# Fitting a minibinder to FliN, change by change

An arginine stands on a strand of FliN, a flagellar motor switch protein, here from Hyphomicrobiales. Its positive charge stands out in a site made largely of hydrophobic side chains and loop backbone, which an 80-residue helical minibinder is modelled to cover.

The target: MSFDEAVSPADPAPHLGALMDIPLSVQVVLGGTTMPVANLMKLGRGAVIPLDHRVGQPVDIVVNGRVIARGDMTVIEGESERLGVSLTEIVGQAAKL

The starting binder: SRLIEEIRELIRKIRNGEITTEEAMYDVASIVLEAKKEGNTNAMEDLLVLFIDLYHYPDPPMSEVEEFLEEILEEAEAAQ

Folding the sequences together gives this model.
Amino acid sequence: MSFDEAVSPADPAPHLGALMDIPLSVQVVLGGTTMPVANLMKLGRGAVIPLDHRVGQPVDIVVNGRVIARGDMTVIEGESERLGVSLTEIVGQAAKL
Amino acid sequence: SRLIEEIRELIRKIRNGEITTEEAMYDVASIVLEAKKEGNTNAMEDLLVLFIDLYHYPDPPMSEVEEFLEEILEEAEAAQ
Repeated sequence: MSFDEAVSPADPAPHLGALMDIPLSVQVVLGGTTMPVANLMKLGRGAVIPLDHRVGQPVDIVVNGRVIARGDMTVIEGESERLGVSLTEIVGQAAKL
Repeated sequence: SRLIEEIRELIRKIRNGEITTEEAMYDVASIVLEAKKEGNTNAMEDLLVLFIDLYHYPDPPMSEVEEFLEEILEEAEAAQ
């Protein structure tokens, strides 16, 4: 039995339709760092915060604090100045958190 | 709450081997809607992440699905 074989008049598609319309906040994370509060309080304009991501490393796609995918930053050609992420990996959440 | 009861029942089914991955995905979808109805945005979003995962990985280690559901359950119980 598969998810896609429901053909009855009581098709579960209506209840899946309601789920599919739920808006999710999706964030792109370029990296992060850990620093003492004292260091954070010293930051001013022009400060450089080194991140734990390396040049060329894929960025993270995050929902509710969980990495769900990774990909490469790109430019969306049809709108010329929009950033996008080209997905290279889907991250499984059923693994250990 | 109804959300908590539904999460517990799904965990029971998984633990007892009574449910397939596809059936679990349908149950998770229903529980997402219950979390939305109750206004529990954190549970709703975590359950949506699980739904997406089950959609992409049709044969996951079900013990790991259970562990994720138990984390969601603990957070939902703590929020009451």

All effects on binding described here, like the structures behind them, come from computational prediction and not from experiments.

At the start, the binder's Asp46 and Glu71 form salt bridges with that arginine, FliN's Arg66. Binder helix 2 lies along the target's His15 to Ile22, helix 3 crosses the middle of the site, and helix 4 reaches the target loop around Gln93. Each step alters the parent, meaning the best design so far. Residues belong to the binder unless marked as the target's.

## Glu45Phe and Leu48Phe

What do two aromatic rings do in helix 3? They are predicted to weaken binding. Both keep the old partners, FliN's Leu24 and Asn64 for position 45 and its Leu19, Ile22 and Leu24 for position 48, while the binder's Leu33 loses target Leu19. The bulk reaches nothing new and may crowd the patch.

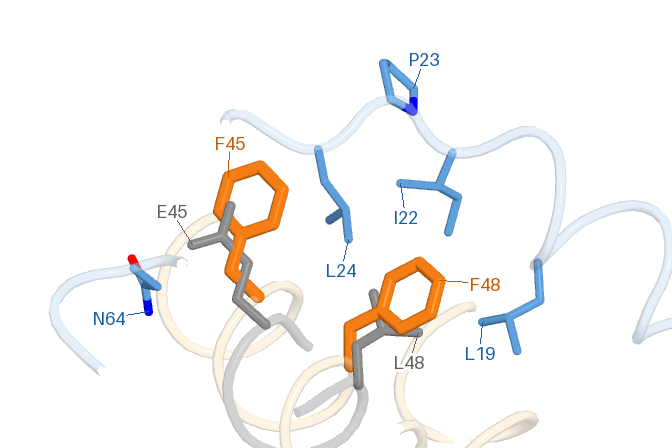
Glu45Phe and Leu48Phe near FliN's Leu19, Ile22, Leu24 and Asn64, with old side chains gray, new ones orange and target residues blue. Only one of the repeated predictions is pictured each time, with dashes for its possible hydrogen bonds; the text goes by what most predictions agree on, which may be fewer bonds.

## Phe68Asp and Glu71Asp

How does helix 4 fare with two aspartates? Predicted affinity falls sharply. In the parent, Phe68 rests against FliN's Arg66 and Gln93, and Glu71 pairs with that arginine. The variant cannot be placed reliably, so lost ring packing and a shorter acid are only plausible causes.

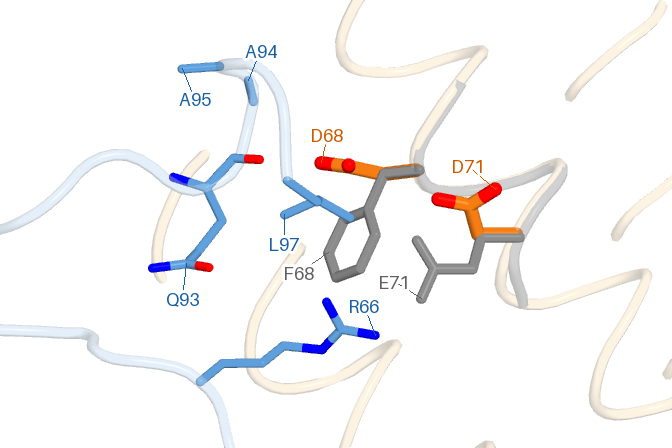
Phe68Asp and Glu71Asp, overlaid on the parent's pose, beside FliN's Arg66 and Gln93.

## Asp46Tyr and Asp53Glu

What if these helix 3 aspartates grow? The predicted effect is strongly negative. Asp46 hydrogen-bonds to target Asn64 and forms a salt bridge with target Arg66, while Asp53 bonds to the backbone of FliN's Gln93 and Ala94. Tyrosine cannot supply that salt bridge, but the variant's position is too uncertain to show what is lost.

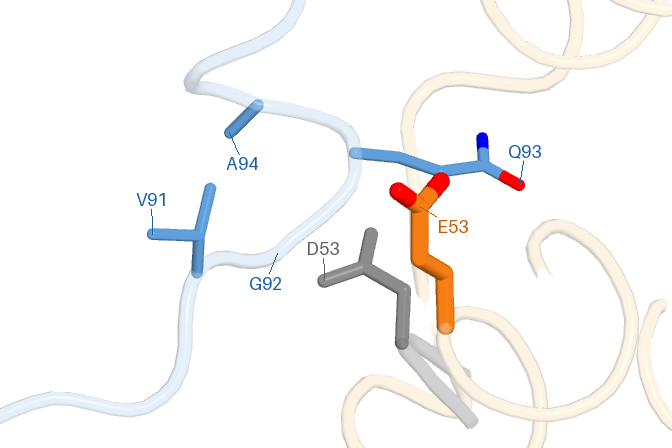
Asp53Glu beside the target loop from Val91 to Ala94.

## Asp46Glu

Does one extra methylene matter at position 46? It does: the variant is predicted to bind more weakly. Glutamate keeps the salt bridge to FliN's Arg66 but gives up the hydrogen bond to its Asn64. Aspartate seems to have the length to serve both at once.

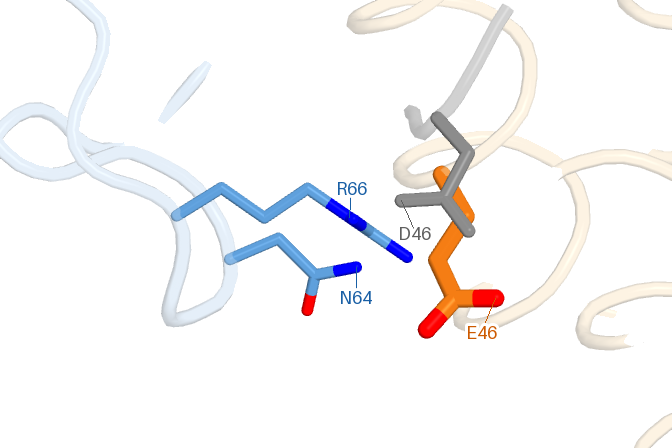
Asp46Glu with target Asn64 and Arg66.

## Glu45Tyr and His56Asp

What comes of changing both ends of helix 3? Predicted affinity falls. Tyr45 keeps the old contacts and adds a hydrogen bond to the backbone of target Pro23. However, Asp56 lacks histidine's faint contact with FliN's Ile90, and the binder's Val49 loses target Ile68. The lost packing may outweigh the new bond.

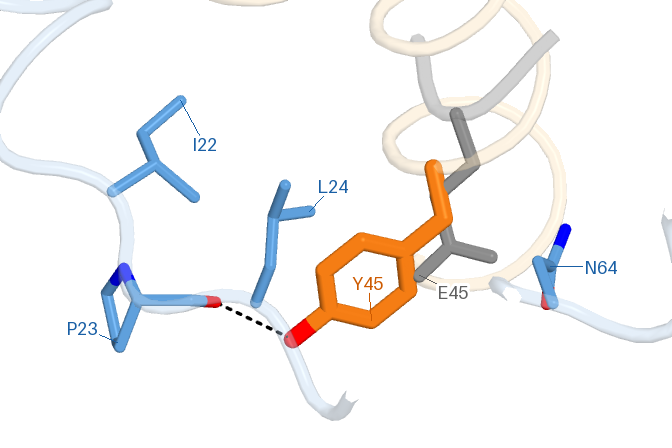
Glu45Tyr near FliN's Pro23, Leu24 and Asn64.

## Val49Asp and Asp53Trp

How do an acid and a large ring suit the middle of helix 3? They are predicted to weaken binding greatly, and no dependable arrangement of the complex emerges. The parent's Val49 sits against FliN's hydrophobic Val63 and Ile68, where burying a charge is probably costly. Tryptophan may also crowd the target loop that Asp53 contacts.

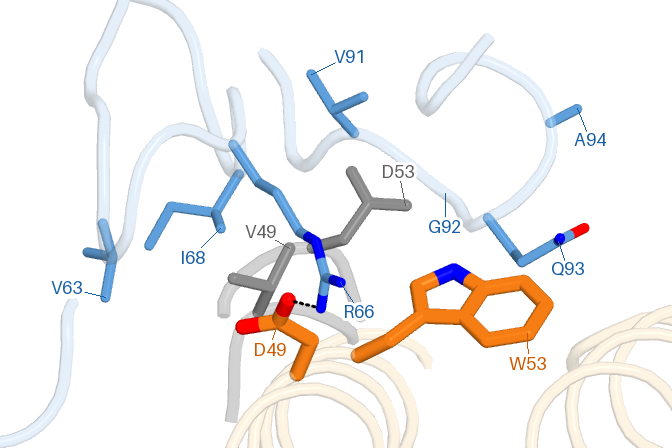
Val49Asp and Asp53Trp with target Val63, Ile68, Gly92 and Gln93.

## Leu48Ile and Glu64Val

What about beta-branched side chains in helices 3 and 4? Predicted affinity rises, and both changes enter the parent. Ile48 meets FliN's Leu19, Ile22 and Leu24, just as leucine does. Val64 keeps target Ala94 and adds target Leu97. That added contact or a snugger fit at 48 could be responsible.

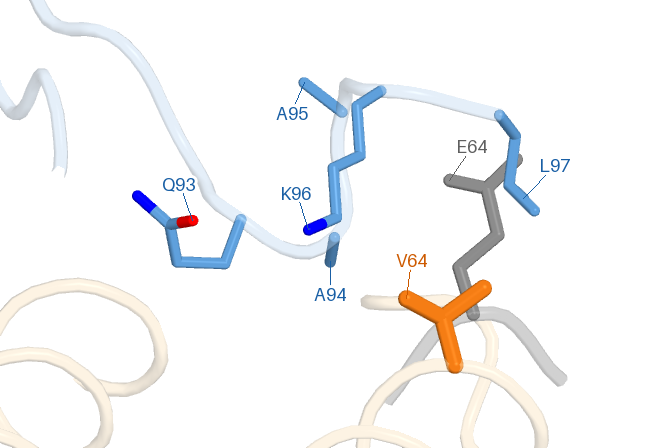
Glu64Val beside FliN's Gln93 to Leu97.

## Ser30Ala and Asn42Asp

Do small polarity changes in helices 2 and 3 register? Predicted affinity hardly moves, so the parent stays. Ala30 gains contact with target His15, while Asp42 keeps only the backbone hydrogen bond to target Asn64. Elsewhere, Tyr57 gains FliN's Ala95 and Ile48 loses FliN's Leu19. These shifts may cancel.

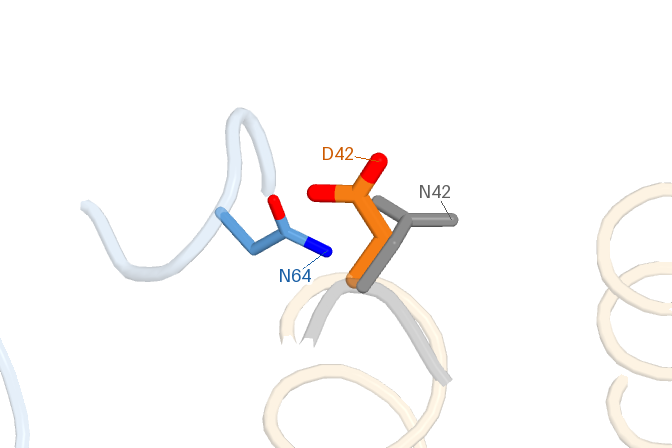
Asn42Asp next to target Asn64.

## Tyr26Asn and Phe51Leu

What happens when helices 2 and 3 each give up a ring? The predicted effect is neutral, and neither change is kept. Position 26 loses FliN's Ala13 and Leu16, position 51 loses its Leu16 and Met20, and Ile48 slips off target Leu19. The contacts do not explain why this costs so little.

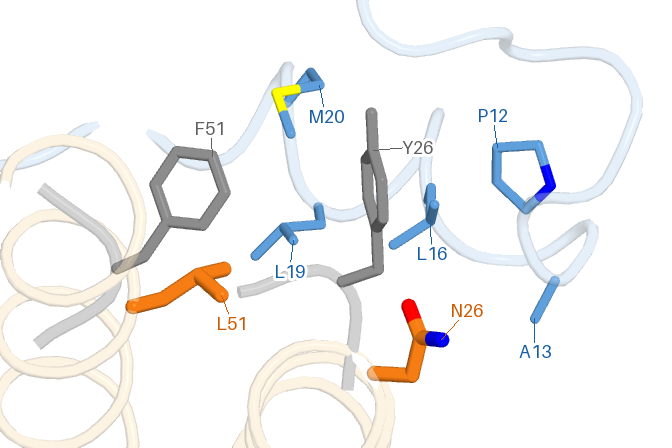
Tyr26Asn and Phe51Leu near FliN's Ala13, Leu16, Leu19 and Met20.

## Asp53Gln

How does a neutral amide fare at position 53? It is predicted to strengthen binding and is carried forward. Gln53 still lies against FliN's Gly92 and Gln93, but without aspartate's hydrogen bonds to the backbone. Tyr57 gains packing with target Ile90, Val64 moves from target Ala94 to Gln93, and Ile48 and Val49 lose some contact. Perhaps shedding a partly buried charge is worth more than those bonds.

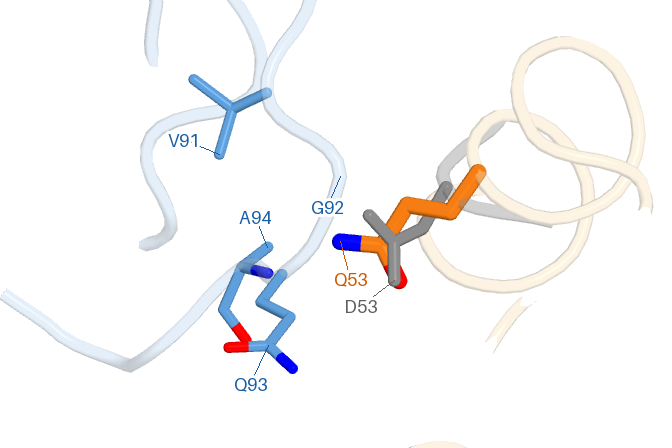
Asp53Gln alongside target Gly92, Gln93 and Ala94.

## Val64Asp

What if position 64 becomes acidic again? Predicted binding is about the same, and valine stays. Aspartate contacts FliN's Gln93 as valine does, though Ser30 loses target His15. This helix 4 position appears tolerant of quite different chemistry.

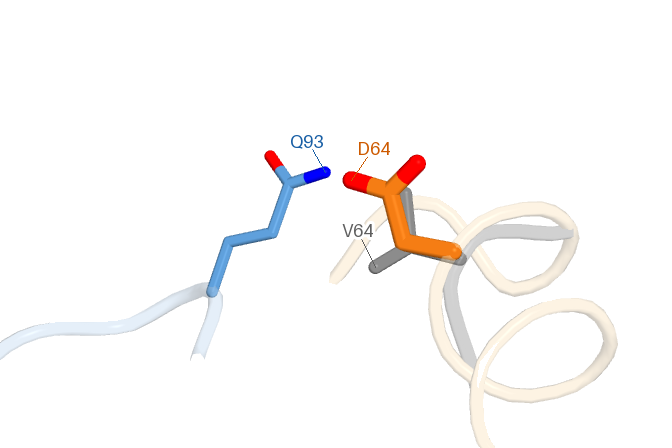
Val64Asp beside FliN's Gln93.

## Tyr55Asn and Glu75Leu

Do changes at the interface's edge count? Here the predicted effect is negative. Neither residue at 55, in helix 3, holds a steady target contact, and Leu75 in helix 4 loses only a glancing touch with FliN's Lys96. The binder shifts on the target, suggesting an indirect cause.

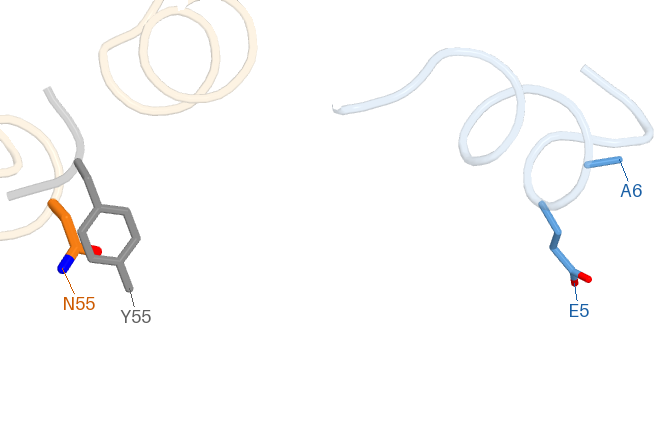
Tyr55Asn with target Glu5 and Ala6.

## Ile48Arg and Tyr55Leu

How does helix 3 take an arginine and a leucine? The variant is predicted to bind far more weakly, with no trustworthy placement. The parent's Ile48 nestles against FliN's Ile22 and Leu24, probably poor company for a charge. Tyr55 has no steady contact, but its removal may contribute too.

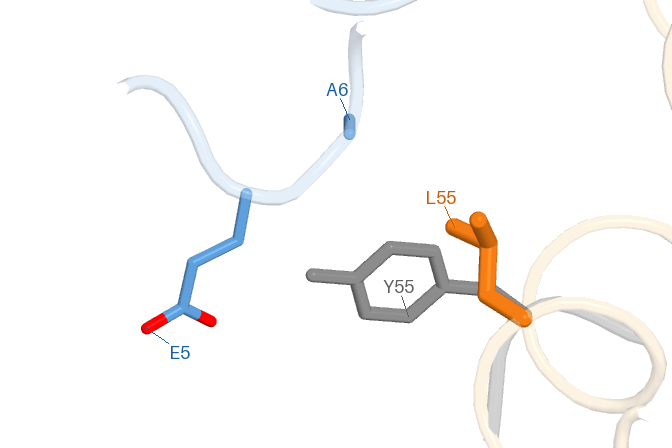
Tyr55Leu, overlaid on the parent's pose, near FliN's Glu5 and Ala6.

## Ser30Asp

What does an acid do at this spot on helix 2? Predicted affinity holds level, and serine stays. Asp30 only grazes target His15, which serine contacts more fully. Leu33 loses that histidine while Ile48 regains FliN's Leu19, possibly an even trade.

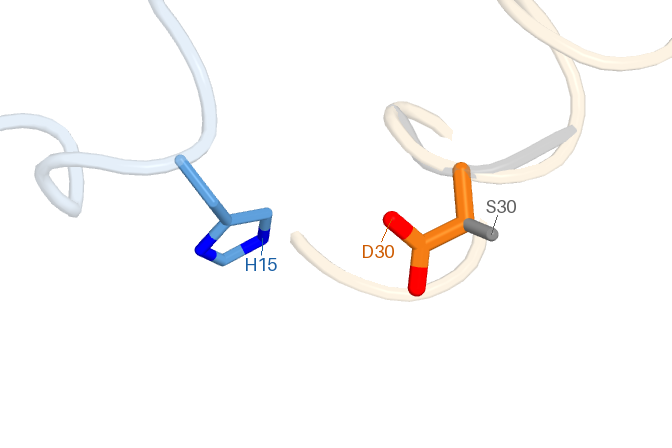
Ser30Asp beside target His15, with the parent overlaid on the variant's pose.

## Leu33Ile and Val64Ala

Does reshaping one hydrophobic residue and trimming another matter? Predicted binding is essentially unchanged, so the parent stands. Ile33 in helix 2 keeps FliN's His15 and Ala18, while Ala64 scarcely reaches target Gln93. New contacts may compensate: Tyr57 meets target Val91, and Glu71 forms a salt bridge with target Lys96.

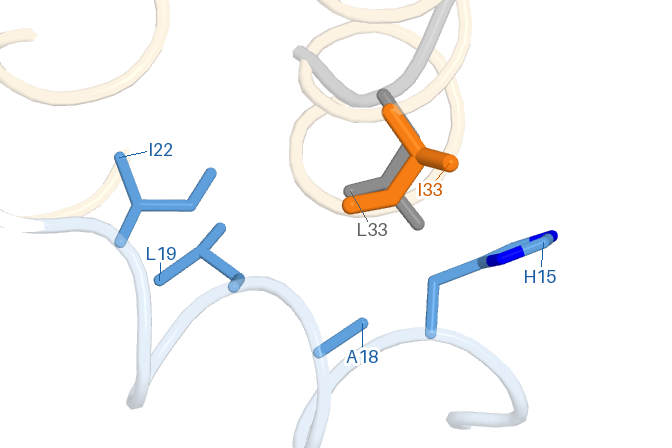
Leu33Ile among FliN's His15, Ala18, Leu19 and Ile22.

## Ala29Gln and Glu71Gln

What follows from glutamines in helices 2 and 4? Together they are predicted to weaken binding. Gln29 meets FliN's Leu16 and Leu19 more fully than alanine, but Ser30 and Leu33 both lose target His15. Uncharged Gln71 also forfeits the salt bridge to target Arg66. Either loss could explain the decline.

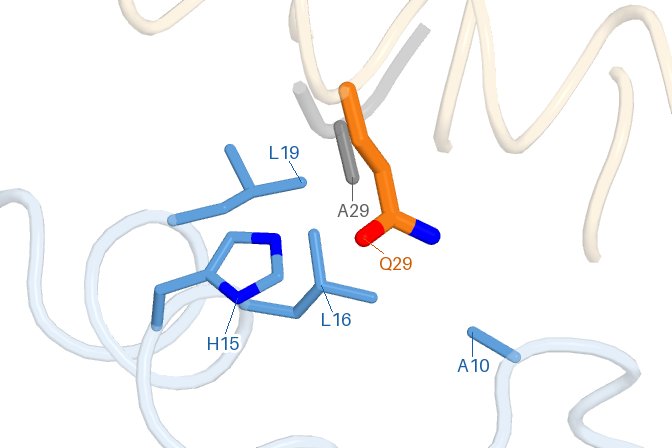
Ala29Gln near target His15, Leu16 and Leu19.

## Glu45Asp and Tyr57Lys

How about a shorter acid in helix 3 and a lysine in the following loop? Predicted affinity falls. Asp45 retains FliN's Leu24 and Asn64, whereas Lys57 loses tyrosine's packing with target Ile90 and Gly92 and its hydrogen bond to the Ile90 backbone. That looks the likelier cause, although Gln53 and Phe68 pick up target Ala94.

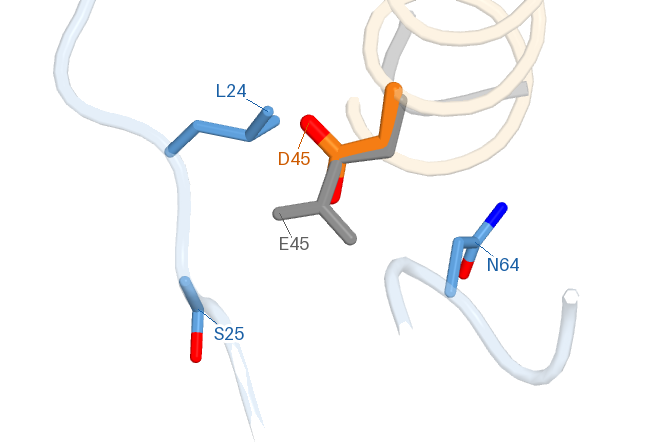
Glu45Asp with FliN's Leu24, Ser25 and Asn64.

## Val32Ile and Tyr57Phe

What if helix 2 gains a methyl group and the loop loses a hydroxyl? The variant is predicted to bind about as tightly, and is not adopted. Ile32 keeps target Leu19. Phe57 lacks the hydrogen bond but lies along FliN's Ile90, Val91 and Gly92. Set beside the lysine variant, this suggests the ring matters more than the hydroxyl.

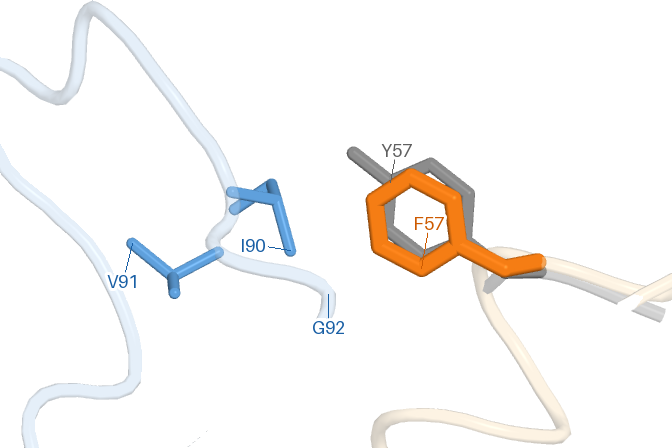
Tyr57Phe beside target Ile90, Val91 and Gly92.

## Val49Ile and Ile52Phe

What do larger hydrophobic residues do in the middle of helix 3? The design is predicted to bind more tightly, and both changes are kept. Ile49 retains FliN's Val63 and Ile68 and adds its Arg66. Where Ile52 only brushes target Leu24, Phe52 reaches target Ile68 and Ile90. Met25 and Tyr55 also gain FliN's Phe3. Fuller coverage of the strands plausibly outweighs contacts lost by Ser30 and Gln53.

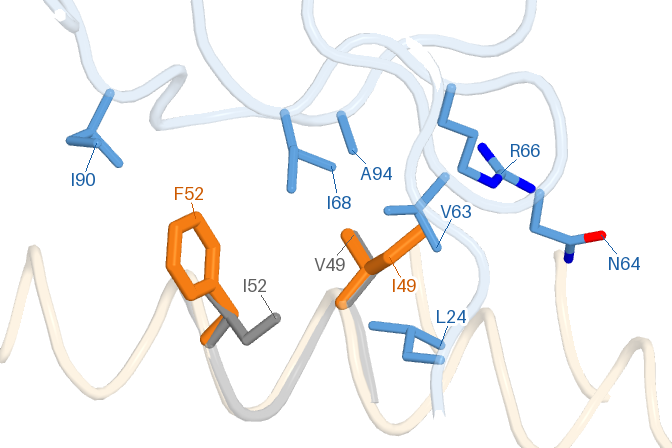
Val49Ile and Ile52Phe with FliN's Val63, Arg66, Ile68 and Ile90.

## The resulting design

The best design carries Leu48Ile, Val49Ile, Ile52Phe, Asp53Gln and Glu64Val. It is predicted to bind far more tightly than the start, with a confidently modelled interface.

Its sequence: SRLIEEIRELIRKIRNGEITTEEAMYDVASIVLEAKKEGNTNAMEDLIILFFQLYHYPDPPMSVVEEFLEEILEEAEAAQ

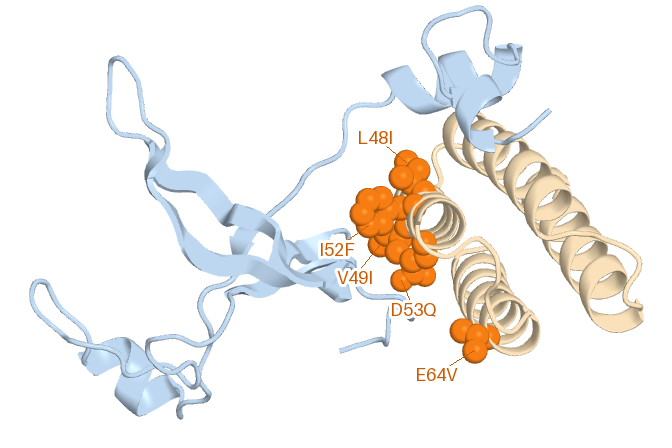
The whole final complex, with FliN pale blue, the binder pale orange and side chains that differ from the start as orange spheres.

## What FliN wants from a binder

The predictions favor a hydrophobic center on helix 3: Ile48 against FliN's Leu19, Ile22 and Leu24, and Ile49 and Phe52 across its Val63, Ile68 and Ile90. These residues arrive in paired changes, so their individual shares are unknown. An aromatic ring at 57 appears to extend that surface.

Around the center, they favor a short acid at 46 that reaches both target Asn64 and Arg66, with Phe68 and Glu71 also attending the arginine. Neutral glutamine is preferred to aspartate at 53. Position 30 looks permissive, as does 64, and conservative swaps at 32 and 33 appear tolerated.

The predictions disfavor variants that put charge at 48 or 49, add rings at 45, lengthen Asp46, or replace Glu71 or Tyr55, though only the Asp46 effect is isolated. Overall, they seem to reward close hydrophobic fit and an engaged target Arg66 more than extra hydrogen bonds to FliN's backbone.